# Fitting a minibinder to a *Saitoella complicata* globin

A mostly hydrophobic site with polar and charged groups scattered through it poses a chemical problem: a binder must cover the nonpolar surface without stranding those groups. The target here was a globin domain-containing protein from *Saitoella complicata*, and the binder had 85 residues. All structures and binding outcomes were computed, and none came from an assay.

Target sequence: MKGFRKQQEKKEASPPPVLMSEEEIKVVRDSWYQVMHPTSSTPQKFIKTPLSLQQEYPFAPPLSPASLFTYTFYSNLFILHPELRSMFSNIHAQSAALAGVVSTSVNMLNNIEALAPKLEAMGRAHRDLYNVKSEMYETVGEVLLLSLRERLGEGWSGSIEKGILIFPNIP

Starting binder: GKIERLRKTAEEGFDFARELLEEAARNNPELSDEIREVIDELDDSRRKAEEIFRDDPDDPNFIEKLQATKPDSGFSPFAVIALFL

Initially, binder helix 1 lay along target K118 to L129, helix 2 covered target N90 to A97, and helix 4 reached nonpolar residues such as target L98, M122 and V140. Each step made replacements in the incumbent, the best design so far.

## Helix 4 and the flanking helices

Step 1 tried P71G+F78Y, and computed binding went down. Binder P71, in a loop, had made no steady contact, while F78 in helix 4 had rested against target A125, H126 and Y130. The variant could not be placed reliably, so contacts offered no explanation. A more flexible loop or an unpartnered hydroxyl may have been responsible.

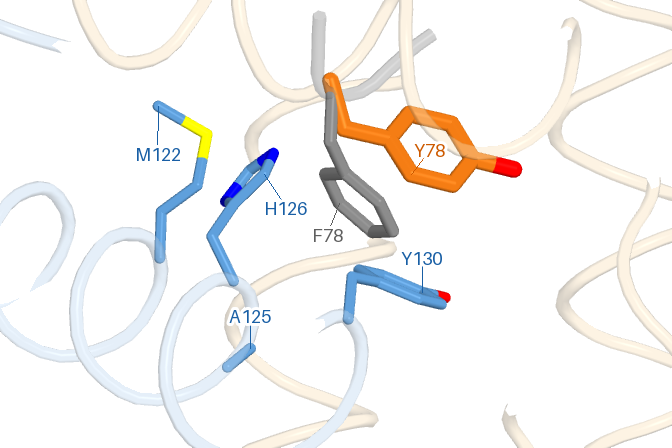
F78Y near target M122, A125, H126 and Y130, with the old side chain gray, the new one orange and target residues blue. Only one of the repeated predictions is pictured each time, with dashes for its possible hydrogen bonds; a bond that most other predictions lack is treated as absent in the text.

In step 2, A24K+L31Y gave a much poorer predicted binder. Binder A24 in helix 1 had sat against target G100 and V101, and L31 in helix 2 against target A96. Such small residues let helices approach closely, so larger side chains may not have fitted, though no dependable pose emerged to confirm this.

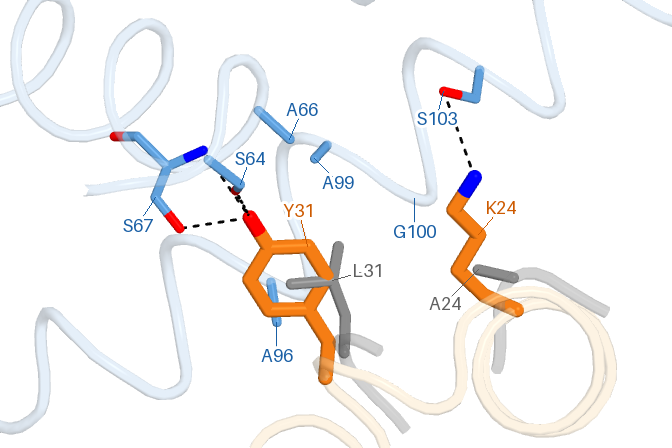
L31Y and A24K near target A96, A99, G100 and S103.

The predicted effect of step 3, L6D+I35V+D72E, was negative. Binder L6 had touched target D128 and L129, I35 had covered target A97, and D72 had grazed target M87. The pose was again uncertain, but putting a carboxylate beside target D128 and shortening a nonpolar contact were both plausible costs. The starting design remained the incumbent.

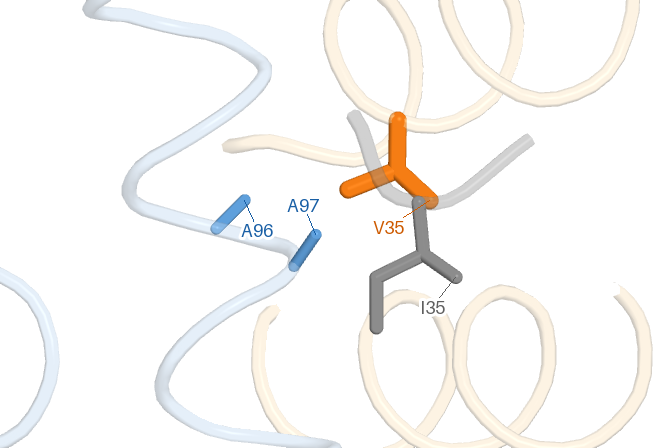
I35V beside target A96 and A97.

With G74L+F78L in step 4, computed binding went up sharply, and both helix 4 replacements were kept. Binder G74 had formed a backbone hydrogen bond with target M87, and F78 had lain against target A125, H126 and Y130. The binder now shifted, with L74 only brushing target H126 and L78 brushing target V101. Hydrogen bonds to target N90, Q94 and H126 disappeared.

These sparse contacts did not explain the gain. Leucine favors a helix more than glycine does and is less bulky than phenylalanine, so the pair may have let helix 4 seat differently.

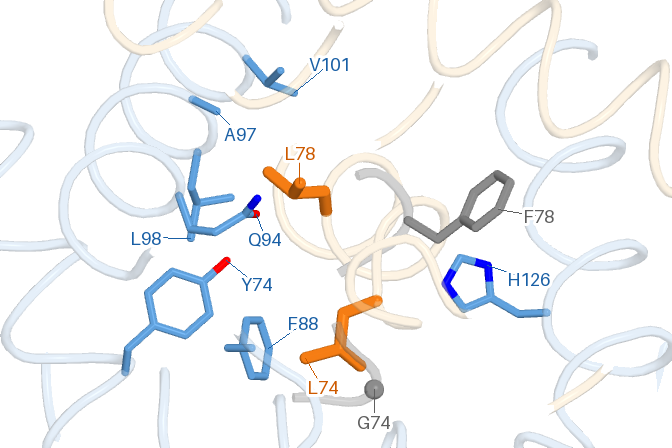
F78L and G74L near target Q94, L98, V101 and H126, with the old binder laid onto the new pose.

Step 5, T9I+F16A+I81L, produced a better predicted binder and a new incumbent. In helix 1, I9 kept threonine's contacts with target R124 and A125 and added D128, while A16 gave up target A121 but retained K118 and M122. In helix 4, I81 had lacked a steady partner since the shift, whereas L81 met target V101 and L119. Added nonpolar contact may have outweighed the lost hydrogen bond from binder E34 to target H92, but no replacement could be credited alone.

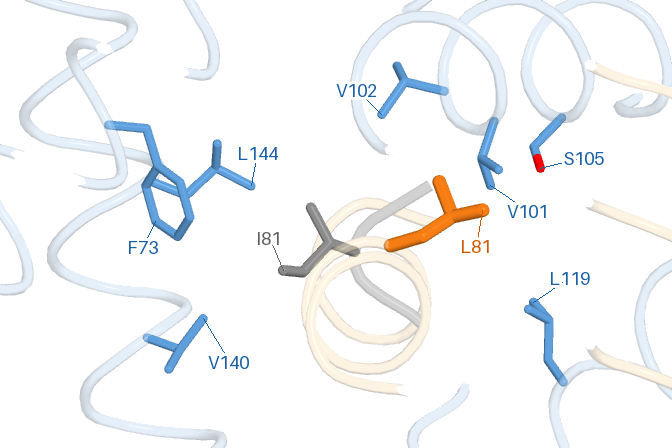
I81L among target V101, V102, L119 and V140.

A24H+E34R+L78A, in step 6, was expected to hurt badly. The pose moved: binder H24 kept target G100 but lost V101, and R34 only skimmed target S67 and A96, where glutamate had covered H92, A93 and A96. Binder L78 had lain against target M122, but A78 found no steady partner. Helix 2 also lost contacts with target N90, A93 and A97. Crowding at position 24 would fit both this result and step 2, although neither isolated it.

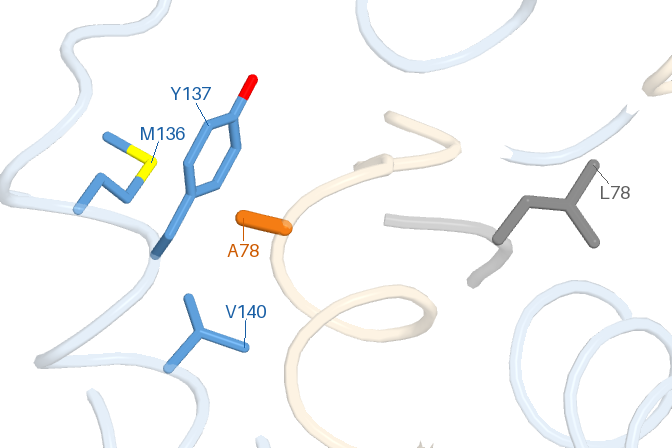
L78A near target M136, Y137 and V140, with the old binder laid onto the new pose.

## The C-terminal end and the charged rim

Step 7 introduced F84L+L85S, and computed binding held about level. Binder F84 had contacted target V102 and V106, whereas L84 met target L119. The terminal L85 had touched target L119 and F167, and serine made no lasting contact. Leucine at 84 may have partly taken over its neighbor's role. The incumbent stayed.

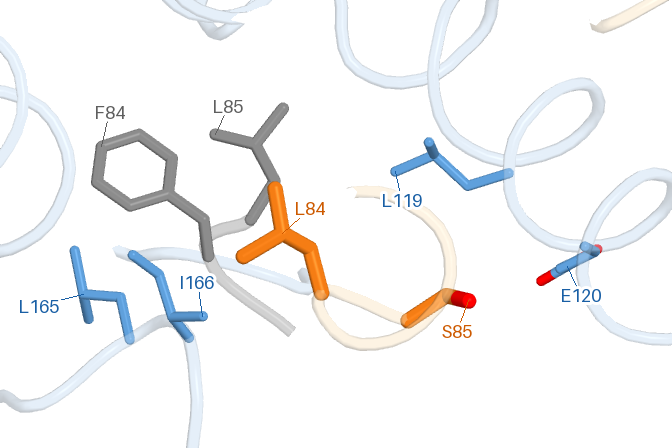
F84L and L85S near target L119, E120 and I166, with the old binder laid onto the new pose.

The predicted effect of L81I+L85Q in step 8 was neutral, and neither was kept. Binder I81 retained target L119 and exchanged V101 for M122, while Q85 traded nonpolar packing for a backbone hydrogen bond with target F167. Either isomer seemed acceptable at 81, a reason not to attribute step 5 to I81L alone.

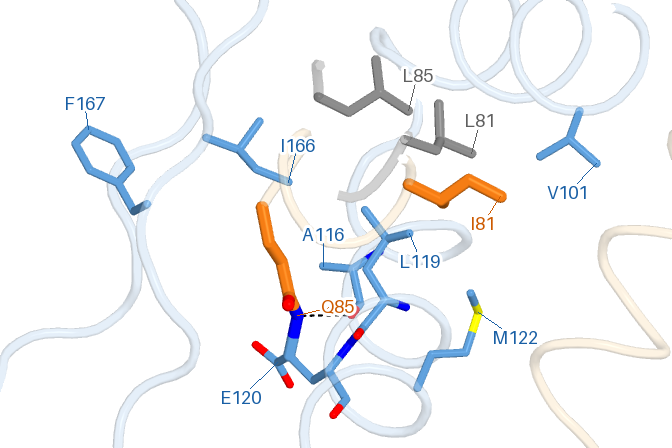
L85Q and L81I near target V101, L119, M122 and F167, with the old binder laid onto the new pose.

Step 9, E12D+L83N, made little predicted difference and left the incumbent in place. Binder E12 had formed a salt bridge with target R124, but the shorter aspartate merely grazed target A121. Position 83 moved from target G141 to Y137. Neither the salt bridge nor the leucine appeared essential.

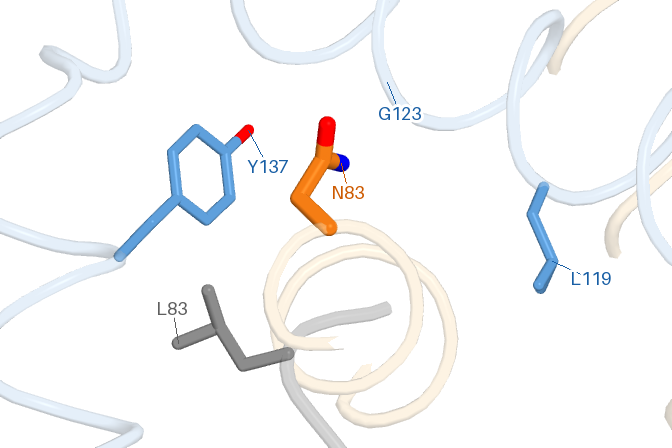
L83N near target L119, G123 and Y137, with the old binder laid onto the new pose.

Computed binding went down with I9K+L78A in step 10, and both were dropped. Binder K9 gained a salt bridge with target D128, but lost isoleucine's packing on R124 and A125 and came close to the like-charged R127. Binder A78 still reached target M122, though with a smaller side chain. The new ion pair apparently could not offset repulsion, reduced packing or both.

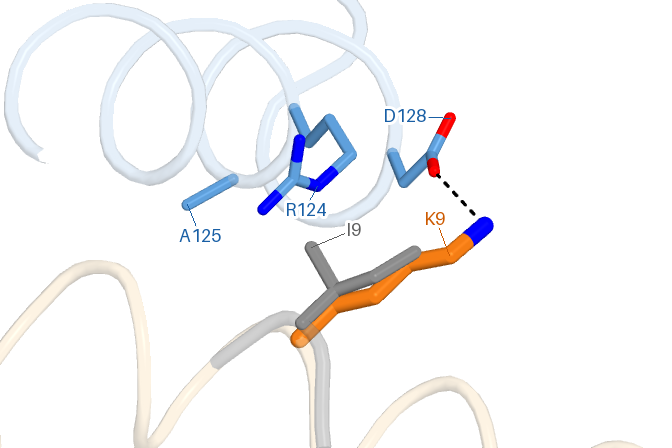
I9K beside target R124, A125 and D128.

## Helix 4 and the polar edges

In step 11, D72S+P77L was expected to help, and it became the incumbent. At the start of helix 4, serine preserved aspartate's hydrogen bond to target S89 without carrying a charge. Binder P77 had hardly reached target L98, while L77 nestled against target V101 and M122. Leucine also restored a backbone NH, which may have steadied the helix.

Elsewhere, binder S76 gained a backbone hydrogen bond with target Y74 and binder L21 reached target V101, although binder T69 lost its bond to target Y130.

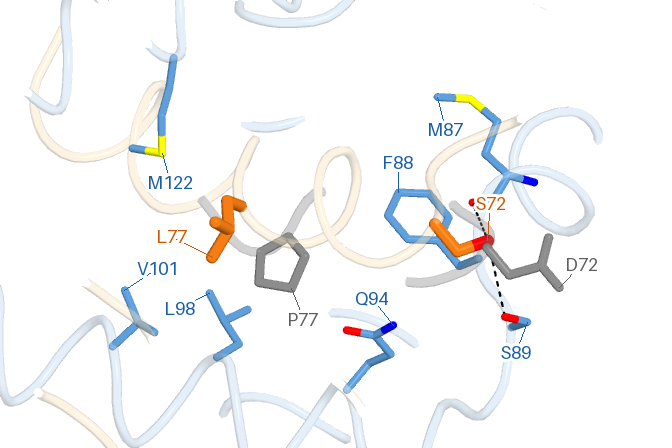
D72S and P77L near target S89, L98, V101 and M122.

Step 12, F14H+E37K, yielded a poorer predicted binder. In helix 1, H14 formed a hydrogen bond with target Y130, which phenylalanine had only brushed. In helix 2, however, K37 lost glutamate's hydrogen bond to target N90 and most of its contact with A93. Helix 1 also lost the salt bridge from R5 to target D128 and the packing of L6 and I9 on target L129. These losses probably outweighed the gains.

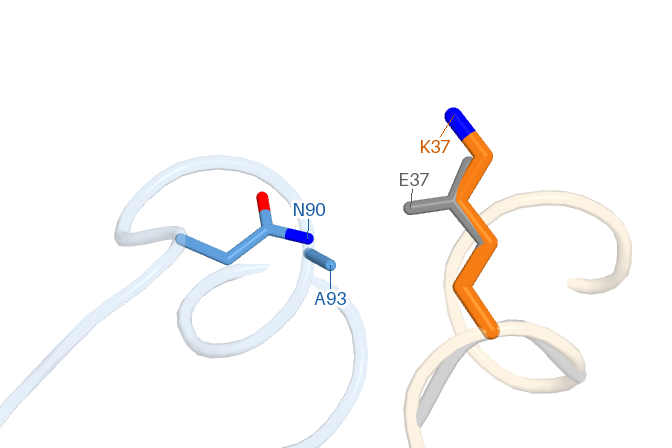
E37K beside target N90 and A93.

S76T+A79P+L85Q left computed binding essentially unchanged in step 13 and was not adopted. Binder T76 kept serine's hydrogen bonds to target Y74 and Q94. Binder P79 retained target F73 and L98 and added V140, and position 85 switched from target V18 to Y137. With the main contacts preserved, there was apparently little to gain or lose.

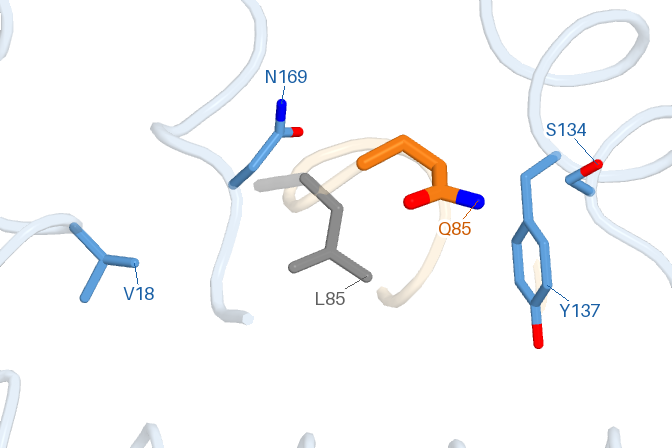
L85Q near target V18, S134, Y137 and N169.

For step 14, R5I+V38I+L77F, the predicted effect was negative. Binder I5 could not replace arginine's salt bridge with target D128, and L6 and I9 again came away from target L129. The larger residues found no new partners: I38 still lay on target A93, Q94 and A97, and F77 on target V101 and M122. A loosened helix 1 would fit steps 12 and 14, though crowding was also possible.

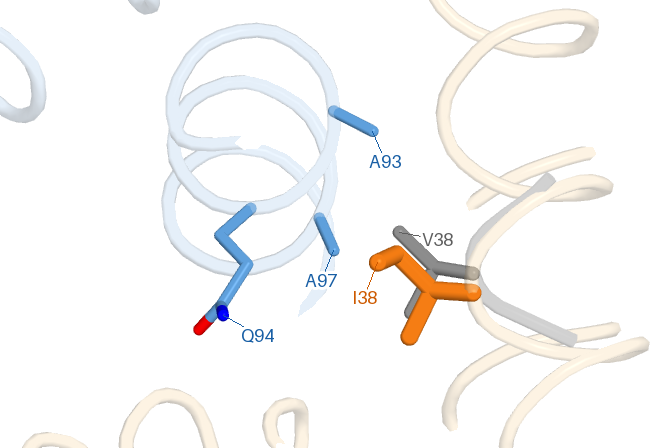
V38I against target A93, Q94 and A97.

Step 15 brought S72Y+L74A, and computed binding fell steeply. Binder Y72 exchanged the hydrogen bond to target S89 for packing on M87 and Y130. Binder L74 had covered target H126 and Y130 and made a backbone hydrogen bond with H126, but alanine held none of these contacts. The result suggested that this end of helix 4 helped anchor the pose.

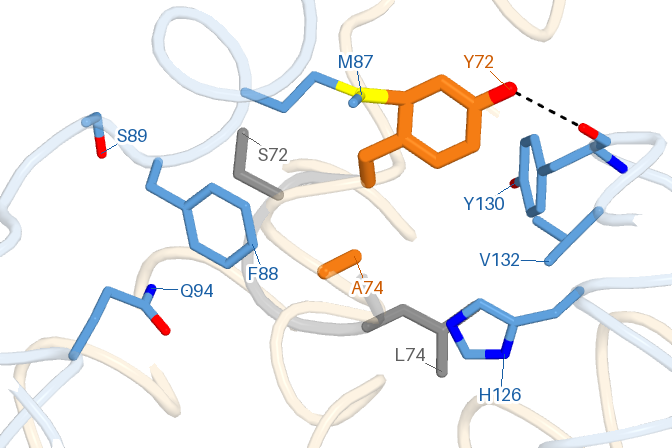
S72Y and L74A near target M87, S89, H126 and Y130.

## The assembled interface

The best design was the incumbent from step 11, carrying T9I+F16A+D72S+G74L+P77L+F78L+I81L. It was a far better predicted binder than the start, with a confidently modelled interface.

Best binder: GKIERLRKIAEEGFDAARELLEEAARNNPELSDEIREVIDELDDSRRKAEEIFRDDPDDPNFIEKLQATKPSSLFSLLAVLALFL

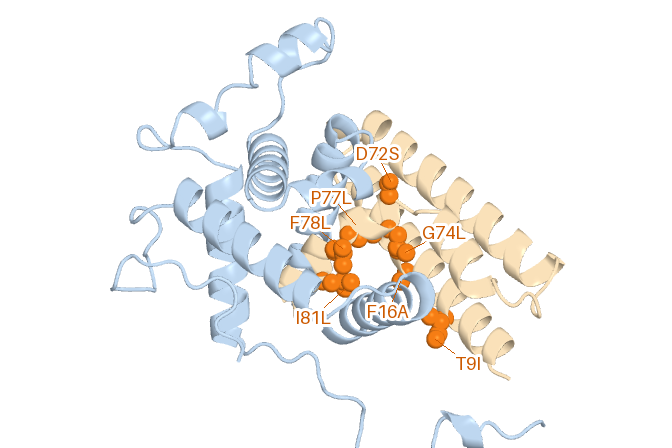
The whole final complex, with the target pale blue, the binder pale orange and side chains that differ from the start as orange spheres.

## What this target wants

The predictions favored a helix 4 rich in medium-sized nonpolar side chains: L74 against target H126 and Y130, L77 against V101 and M122, L78 against H126 and Y137, and leucine or isoleucine at 81 against L119 and M122. Small hydroxyl residues suited the polar edge, with binder S72 bonding to target S89, and serine or threonine at 76 bonding to target Y74 and Q94.

On the flanks, they favored nonpolar binder residues at 6 and 9 over target L129, alanine at 24 against target G100, R5 paired with target D128, and E37 bonded to target N90. Binder positions 12, 83 and 85 tolerated the polar replacements tried.

Predicted binding suffered in designs with larger residues at 24, charge at 6 or 9, alanine at 74 or 78, or tyrosine at 72 or 78. Every step combined replacements, so these are patterns to avoid, with the cost of each one still uncertain.